# Nanobody variants against a zinc-finger domain-containing protein

The target was a transcription factor zinc-finger domain-containing protein from the Nitrospinae/Tectomicrobia group.

Target sequence: MTADERRLLCPTCGMMIPIPDGTRPGDMFECPNCAGIMLRLGEKNGEEVLLPVQMISCPSCGERIPIDEETPVGTAVRHDGVDYVLTKEFGAFALEAV

Starting nanobody, numbered sequentially like the target: QVQLVESGGGLVQAGGSLRLSCAASGSLSNLLSAGWYRQAPGKQRELVAVIYGNGNTEYADSVEGRSTISSDNAKNTVYLQLSSLKPEDTAVYYCNAYDRDDANSYSYDEYWGQGTQVTVSS

Backbone model:
């Protein structure tokens, strides 16, 4: 890693993940160490952090929707013209039609 | 509450060596990583070296080949050995650690030391 390379902790695997140049707040990328784990560049207490994101399929259209792990159960989600409520069972998010 | 205390800094001539130590005041139950950062006056803090809970290590290019990070779990201590020191290595060196407090969540605690000054004279 270079002296100017920005690295942040992946909360899933514990590796210090390099942050590509030009990454902006809110951008997502896959953890290079964790297959299939998505991370968002976020902020806590004025410091940059990586936040885990689940990718779930829209029940209506099949498109994958990013849902931040910290999103509260019961949050309203509208996708493909359908209103959903976010649910969670055994750690996995799902959308239920209203 | 875990506290990290750095030691081993000081004044050294270019070409010399130093060993920095970071002692924890208590056990870290699920260590994700421990690392060393440095900050020179007027510059951003940069990661120097990291050792992970599985023993793997990574180094900044600026110190690769002349540094070694290691741990002594019996002493709750992490070391950074620096050799072939250069004036550009002059900085305050900070130890940090990330410890997972619940294996079933993404929660972790972050600990920082107060820093130790390393000054390399030409």
């Amino acid at each position: 890693m270079t002296a100017d390379e920005r690295r942040l902790l992946c909360p899933t695997c514990g590796m210090m993940i390099p942050i590509p140049d030009g990454t902006r707040p809110g951008d997502m990328f896959e953890c290079p160490n964790c297959a299939g784990i998505m991370l968002r560049l976020g902020e806590k207490n004025g410091e940059e952090v990586l936040l885990p994101v689940q990718m779930i399929s829209c029940p209506s259209c099949g498109e994958r929707i990013p849902i931040d792990e910290e999103t509260p159960v019961g949050t309203a989600v509208r996708h493909d013209g359908v209103d959903y409520v976010l649910t969670k069972e055994f750690g996995a998010f799902a959308l239920e039609a209203v | 509450q875990v506290q990290l205390v750095e030691s081993g800094g000081g004044l050294v001539q270019a070409g010399g060596s130093l060993r920095l130590s970071c002692a924890a005041s208590g056990s870290l139950s699920n260590l994700l990583s421990a690392g060393w950062y440095r900050q020179a006056p007027g510059k951003q803090r940069e990661l120097v070296a990291v050792i992970y809970g599985n023993g793997n290590t990574e180094y900044a290019d600026s110190v690769e080949g002349r540094s070694t990070i290691s741990s002594d779990n019996a002493k709750n201590t992490v070391y950074l050995q620096l050799s072939s020191l250069k004036p550009e290595d002059t900085a305050v060196y900070y130890c940090n650690a990330y410890d997972r407090d619940d294996a079933n969540s993404y929660s972790y605690d972050e600990y920082w030391g107060q820093g130790t000054q390393v000054t390399v004279s030409s």

All structures and effects described here were predicted, and none was measured.

## Glu58Val

Binder Glu58, in CDR2, formed a salt bridge with target Arg7. Versus the starting design, the Glu58Val variant was predicted to be a far weaker binder, and the starting design remained the parent. No reliable complex was obtained. Valine cannot pair with arginine, so loss of the salt bridge was a plausible cause.

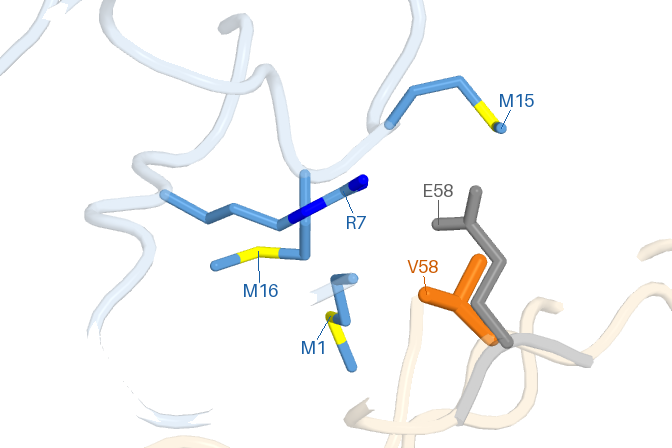
Glu58Val laid onto the parent's pose near target Met1, Arg7, Met15 and Met16, with the old side chain gray, the new one orange and target residues blue. Throughout, dashed lines are the polar contacts of just the one model drawn; some don't hold up in repeat predictions, and the text doesn't count them.

## Tyr52Ser

Tyr52, in CDR2, lay against the target's Gly14–Met16 strand and hydrogen-bonded to the Met16 backbone. With Tyr52Ser, the nanobody was predicted to bind far more tightly, and this variant became the parent. Serine only grazed target Cys13 and Met15, but in CDR1, Leu32 reached target Pro11, while Ser33 met target Gly14 and hydrogen-bonded to its backbone. Removing the ring may have let CDR1 settle closer.

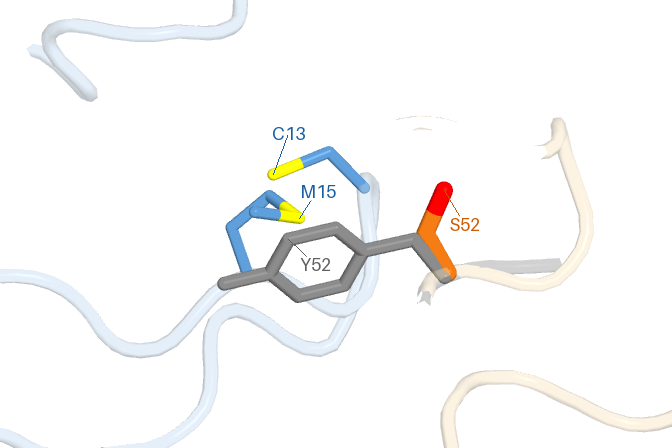
Tyr52Ser near target Cys13 and Met15, with the earlier binder laid onto the variant's pose.

## Tyr98Lys

Tyr98, in CDR3, rested on target Leu9. Tyr98Lys gave a large loss in predicted affinity and was discarded. The variant could not be placed with confidence. A flexible, charged side chain was probably a poor substitute for a ring covering a hydrophobic residue.

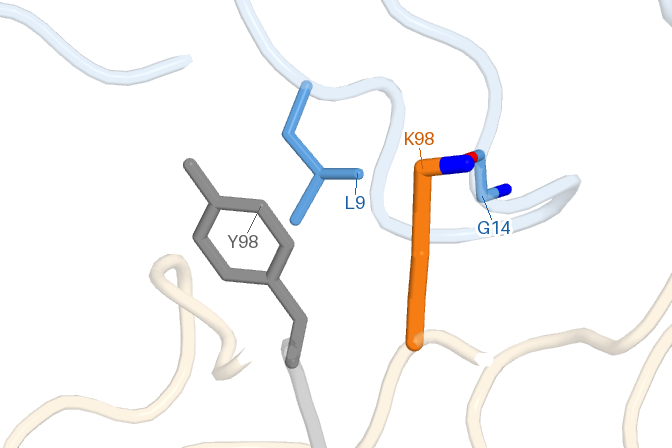
Tyr98Lys with target Leu9 and Gly14.

## Asn56Gln

Asn56, in CDR2, made only marginal contact with target Met15. When the binder carried Asn56Gln, its computed affinity rose, and the edit was kept. Glutamine packed against Met15 and hydrogen-bonded to target Asn33, while framework Asp61 gained packing on target Met1. The extra methylene presumably gave the amide the reach it needed in this pose.

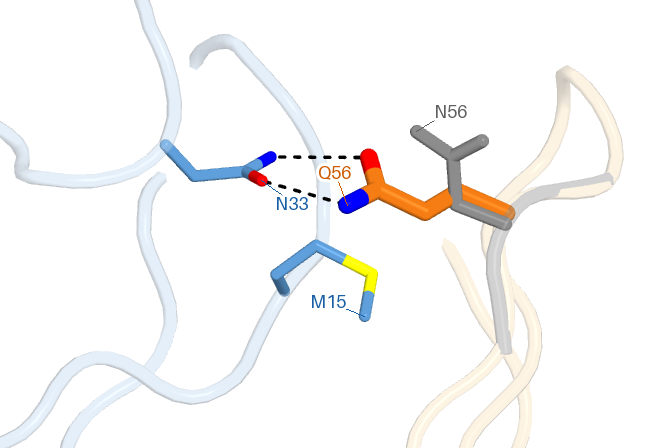
Asn56Gln with target Met15 and Asn33.

## Glu58Leu/Tyr59Met/Tyr98Arg

In CDR2, Glu58 touched target Met1 and paired with Arg7, and Tyr59 shared a backbone hydrogen bond with Met1. Tyr98 lay on target Leu9. Introduced into the parent, Glu58Leu/Tyr59Met/Tyr98Arg produced a loss in predicted binding and was not retained.

Leu58 packed against target Arg7 and Met15, Met59 had no persistent contact, and Arg98 still reached Leu9. Binder Ser52 gained packing on Met15, but the contacts of binder Leu32, Ser33 and Glu46 with target Leu9, the Gly14 backbone and Ala3, respectively, were lost. New packing apparently failed to repay the lost interactions, although no single edit could be blamed.

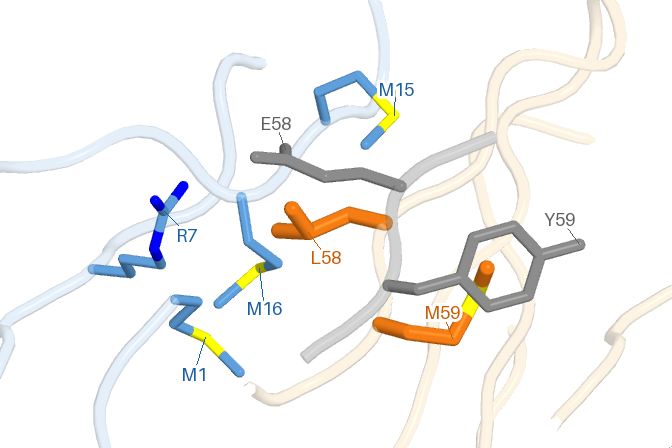
The Glu58Leu and Tyr59Met edits with target Met1, Arg7, Met15 and Met16.

## Ser52Tyr/Tyr106Trp/Glu110Ile

Ser52 skimmed target Cys13, Gly14 and Met15. In CDR3, Tyr106 contacted target Pro11, Pro52 and Glu69, and Glu110 had no stable partner. The Ser52Tyr/Tyr106Trp/Glu110Ile variant was modelled as a stronger binder than the parent and replaced it.

Tyr52 recovered its strand packing and backbone hydrogen bond, Trp106 spanned target Pro52, Glu69 and Glu70, and Ile110 packed on target Glu47. Binder Tyr98 also reached Met16, Asp101 paired with target Lys44, and Tyr108 hydrogen-bonded to the Leu9 backbone. CDR1 gave up its Leu32 contacts with Pro11 and Gly14 and its Ser33 hydrogen bond. The larger ring at 106 may have helped, as may removal of an acid that lay near Glu47 in the starting design, but the edits' contributions were not separable.

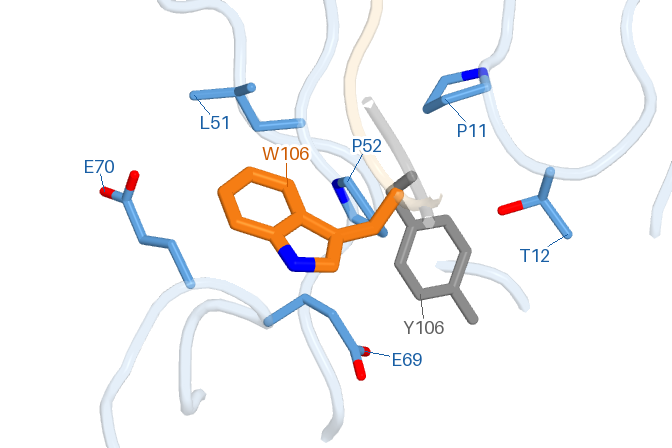
Tyr106Trp with target Pro11, Thr12, Leu51, Pro52, Glu69 and Glu70.

## Gln56Val

In the new parent, Gln56 only brushed target Met15. With Gln56Val, the nanobody was predicted to bind about as well as before, and glutamine was kept. Valine made no lasting contact. Gln56 no longer showed its hydrogen bond to target Asn33, so there was probably little left to lose.

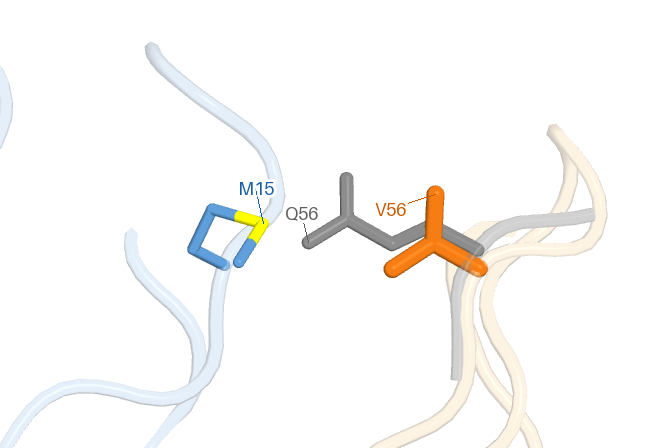
Gln56Val with target Met15.

## Tyr108Ile

Tyr108, in CDR3, packed on target Leu9, Pro11 and Val49 and hydrogen-bonded to the backbones of Leu9 and Leu50. Its own backbone bonded to target Lys44. Tyr108Ile lowered predicted affinity and was set aside. Isoleucine kept the Leu9, Pro11 and Lys44 contacts but lost Val49 and the bonds to the target backbone, and binder Ile110 left Glu47. The missing hydroxyl and shorter reach were likely causes.

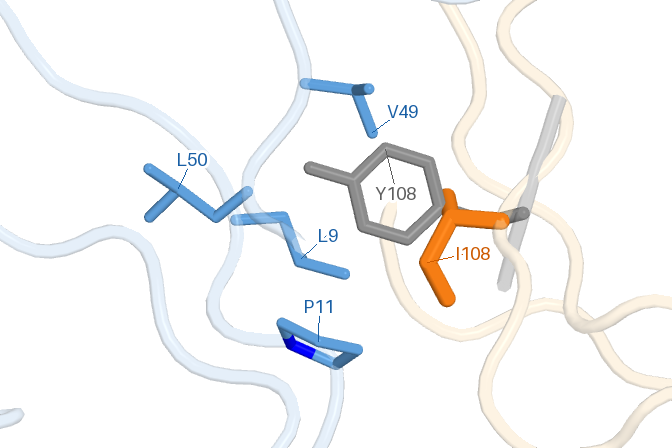
Tyr108Ile with target Leu9, Pro11, Val49 and Leu50.

## Tyr108Leu

The same Tyr108, with its hydrophobic packing and bonds to the target backbone, was next replaced by leucine. The binder's computed affinity fell, and the parent stood. Leucine preserved packing on Leu9, Pro11 and Val49 and the Lys44 bond, but not the bonds to Leu9 and Leu50. Ile110 again lost Glu47. Together, the two aliphatic replacements suggested that packing alone could not replace tyrosine's hydrogen bonding.

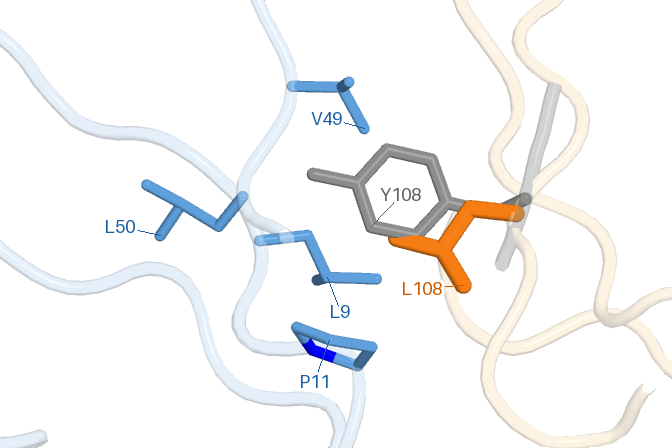
Tyr108Leu with target Leu9, Pro11, Val49 and Leu50.

## Tyr52Phe/Arg100Ser/Asp109Tyr

Tyr52 covered target Gly14–Met16 and bonded to the Met16 backbone. In CDR3, Arg100 hydrogen-bonded to the backbone of target Pro11, and Asp109 formed a salt bridge with target Lys44. Together, Tyr52Phe/Arg100Ser/Asp109Tyr produced a large loss in predicted binding and were dropped. No dependable pose emerged. Each edit removed a polar group that had engaged the target, and their costs may have accumulated.

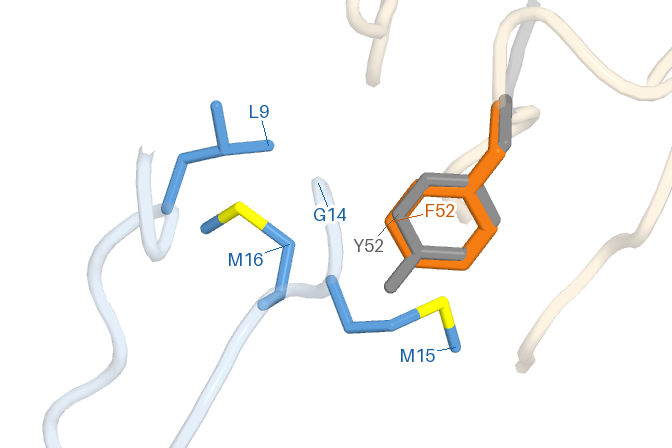
Tyr52Phe laid onto the parent's pose, with target Leu9, Gly14, Met15 and Met16.

## Ile110Met

Ile110 lay against target Glu47, a strand residue. Versus the parent, the Ile110Met variant was predicted to be a far weaker binder, so isoleucine stayed. Methionine also packed on Glu47, and the contacts did not explain the difference. Isoleucine's rigid, β-branched side chain may have supported the CDR3 conformation better.

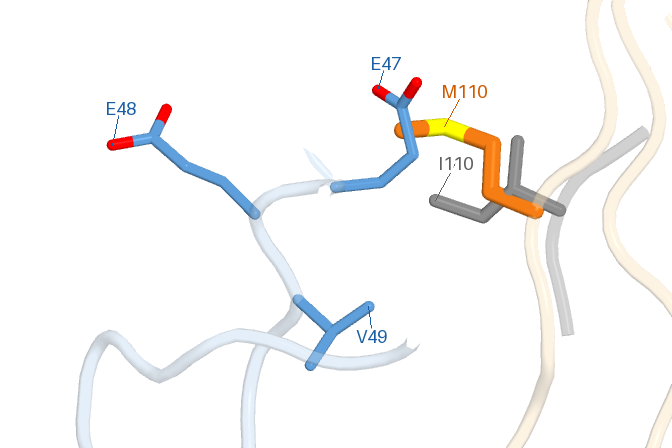
Ile110Met with target Glu47, Glu48 and Val49.

## Tyr52Ser/Tyr98Phe/Arg100Tyr

Tyr52 engaged the target's Gly14–Met16 strand, Tyr98 touched Leu9 and Met16, and Arg100 bonded to the Pro11 backbone. With Tyr52Ser/Tyr98Phe/Arg100Tyr, the nanobody was modelled to bind far more loosely, and the parent was unchanged.

The pose shifted, leaving Ser52 on Gly14 alone, Phe98 on Leu9 alone and Tyr100 without a steady partner. The Asp101 salt bridge, the Trp106 contact with Glu70 and the Tyr108 bond to Leu9 also disappeared. Serine at 52 had helped an earlier parent, so either its benefit depended on context or the other edits outweighed it.

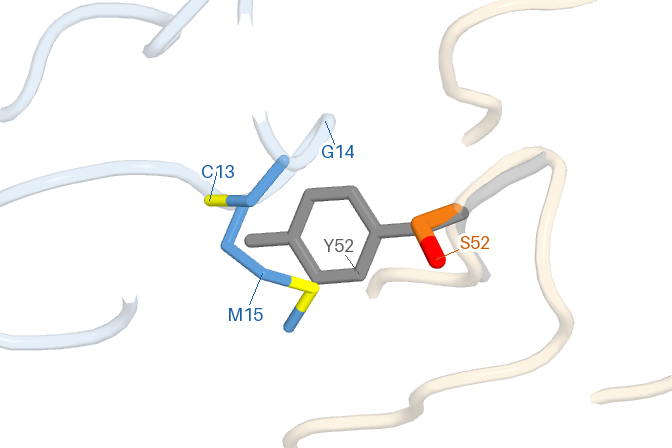
Tyr52Ser near target Cys13, Gly14 and Met15, with the parent laid onto the variant's pose.

## Tyr98Leu

Tyr98 bridged the hydrophobic target strand residues Leu9 and Met16. Tyr98Leu caused a steep drop in predicted affinity and was not adopted. The variant had no well-defined placement. Since leucine is itself hydrophobic, the position probably also required the length or flat face of tyrosine.

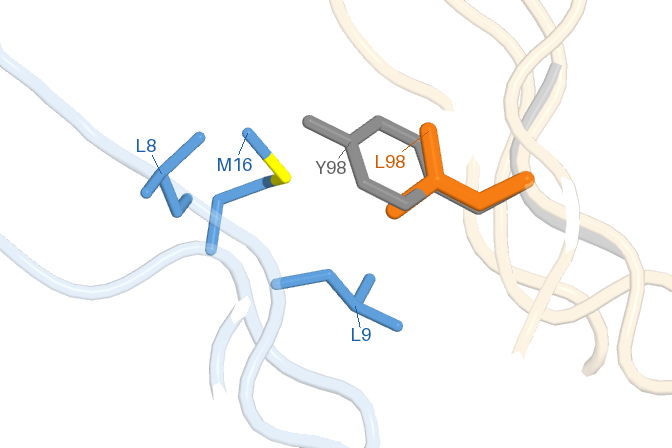
Tyr98Leu laid onto the parent's pose, with target Leu8, Leu9 and Met16.

## Tyr98Ser

Tyr98, again packed on target Leu9 and Met16, was changed to serine. The binder's computed affinity fell sharply, and tyrosine was retained. The binding mode was once more unresolved. A hydroxyl without the ring apparently did not suffice, consistent with the lysine and leucine variants, which also lacked an aromatic surface.

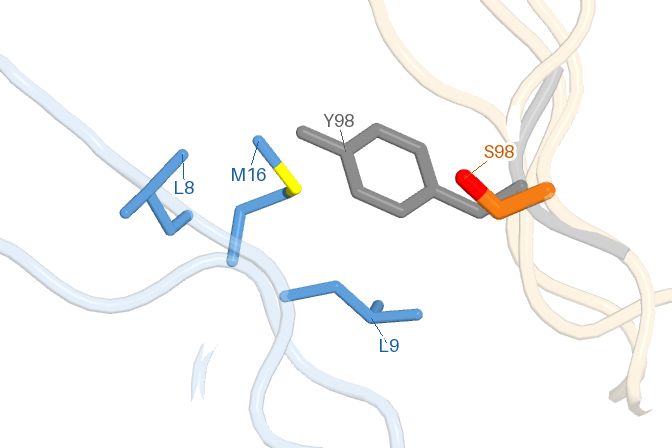
Tyr98Ser with target Leu8, Leu9 and Met16.

## Gln56Asn/Trp106Pro/Asp109Asn

Gln56 lightly touched target Met15, Trp106 lay across Pro52, Glu69 and Glu70, and Asp109 paired with Lys44. Introduced into the parent, Gln56Asn/Trp106Pro/Asp109Asn reduced predicted binding and was not carried forward.

Asn56 had no consistent contact, Pro106 kept tryptophan's partners, and Asn109 hydrogen-bonded to target Asn45. Binder Tyr52 gained contact with Leu9. Proline's smaller surface and constrained backbone may have been costly, but that edit was not tested alone.

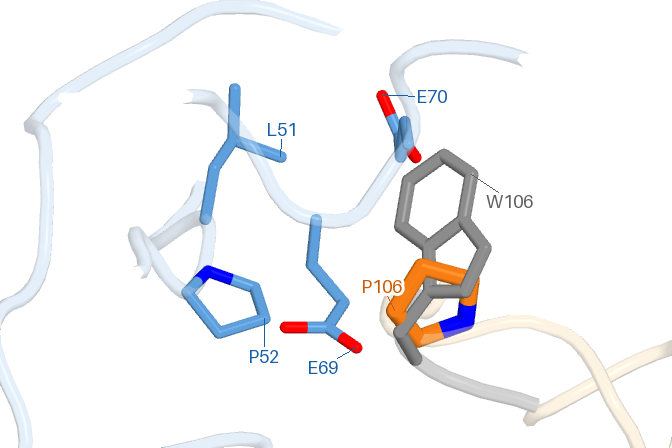
Trp106Pro with target Leu51, Pro52, Glu69 and Glu70.

## Tyr59Lys

Tyr59 formed a backbone-to-backbone hydrogen bond with target Met1. The Tyr59Lys variant was predicted to be about as good a binder as the parent, which was kept. Lysine retained only a glancing contact with Met1. The tyrosine side chain, and perhaps this bond to the target's terminus, seemed to contribute little.

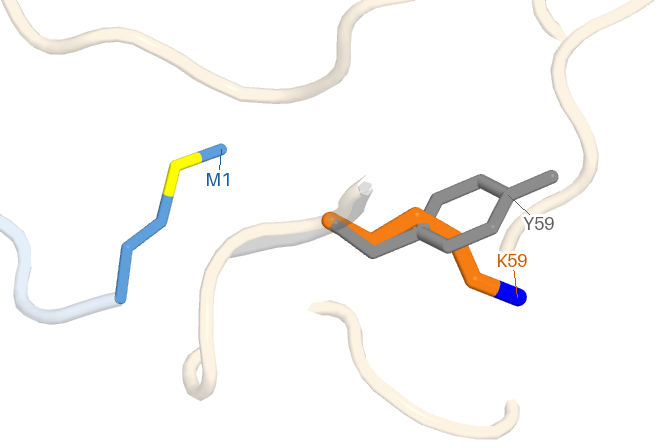
Tyr59Lys with target Met1.

## Asp109Asn

Asp109 formed a salt bridge with target Lys44. With Asp109Asn alone, the nanobody was expected to bind much as the parent did, and aspartate remained. Asparagine hydrogen-bonded to Lys44, suggesting that a neutral partner of similar size sufficed. The earlier loss with Gln56Asn/Trp106Pro/Asp109Asn was therefore unlikely to have come from this edit alone.

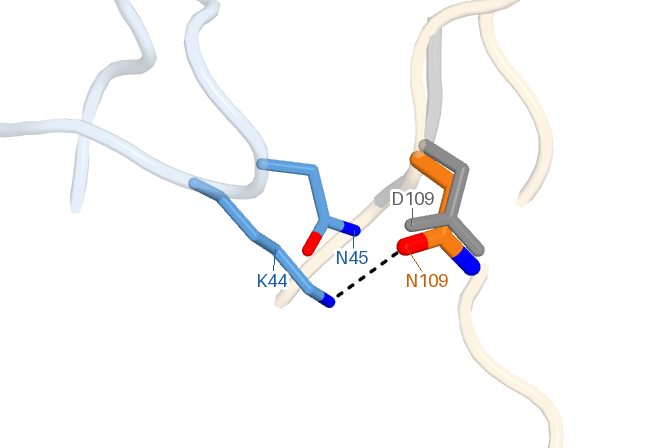
Asp109Asn with target Lys44 and Asn45.

## Ser33Thr/Tyr108His/Asp109Glu

Binder Ser33 grazed target Leu9 and Met16. Tyr108 contacted Leu9, Pro11, Lys44, Val49 and Leu50, and Asp109 paired with Lys44. Ser33Thr/Tyr108His/Asp109Glu gave a large loss in predicted affinity and was discarded. No trustworthy complex was obtained. Histidine's shorter reach may have broken the bonds made by Tyr108, although added bulk at 33 or 109 could also have contributed.

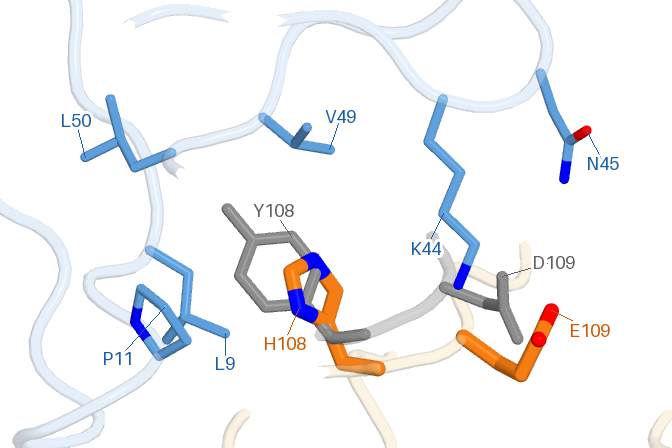
The Tyr108His and Asp109Glu edits with target Leu9, Pro11, Lys44, Asn45, Val49 and Leu50.

## Final design

The best design carried Asn56Gln/Tyr106Trp/Glu110Ile, with position 52 back at tyrosine. Its interface was modelled with confidence, and it was predicted to bind far better than the starting nanobody.

Final sequence: QVQLVESGGGLVQAGGSLRLSCAASGSLSNLLSAGWYRQAPGKQRELVAVIYGNGQTEYADSVEGRSTISSDNAKNTVYLQLSSLKPEDTAVYYCNAYDRDDANSWSYDIYWGQGTQVTVSS

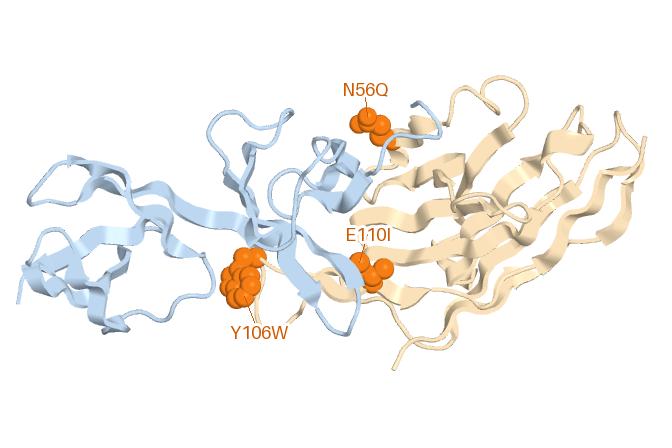
The final complex, with the target pale blue, the binder pale orange and side chains that differ from the start as orange spheres.

## What the target favored

The predictions favored an interface led by CDR3. Binder position 98 called for tyrosine over target Leu9 and Met16, and position 108 for tyrosine that could both pack and hydrogen-bond to the target backbone. Isoleucine was strongly preferred to methionine at 110, beside target Glu47. Trp106 over target Pro52, Glu69 and Glu70, and Arg100 at the Pro11 backbone, were supported only by combined edits. Target Lys44 paired with binder Asp101 and Asp109, although asparagine served equally at 109.

In CDR2, the best choice at 52 appeared to depend on context: serine allowed closer CDR1 contact, whereas tyrosine engaged the target's Gly14–Met16 strand directly in the final design. Gln56 helped in an earlier pose, but positions 56 and 59 later tolerated valine and lysine, respectively. Glutamate was favored at 58, although its salt bridge to target Arg7 was not evident in the final complex.

The changes to avoid, according to the predictions, were non-aromatic residues at 98, aliphatic residues at 108, methionine at 110, hydrophobic replacements at 58 and simultaneous removal of several polar contacts.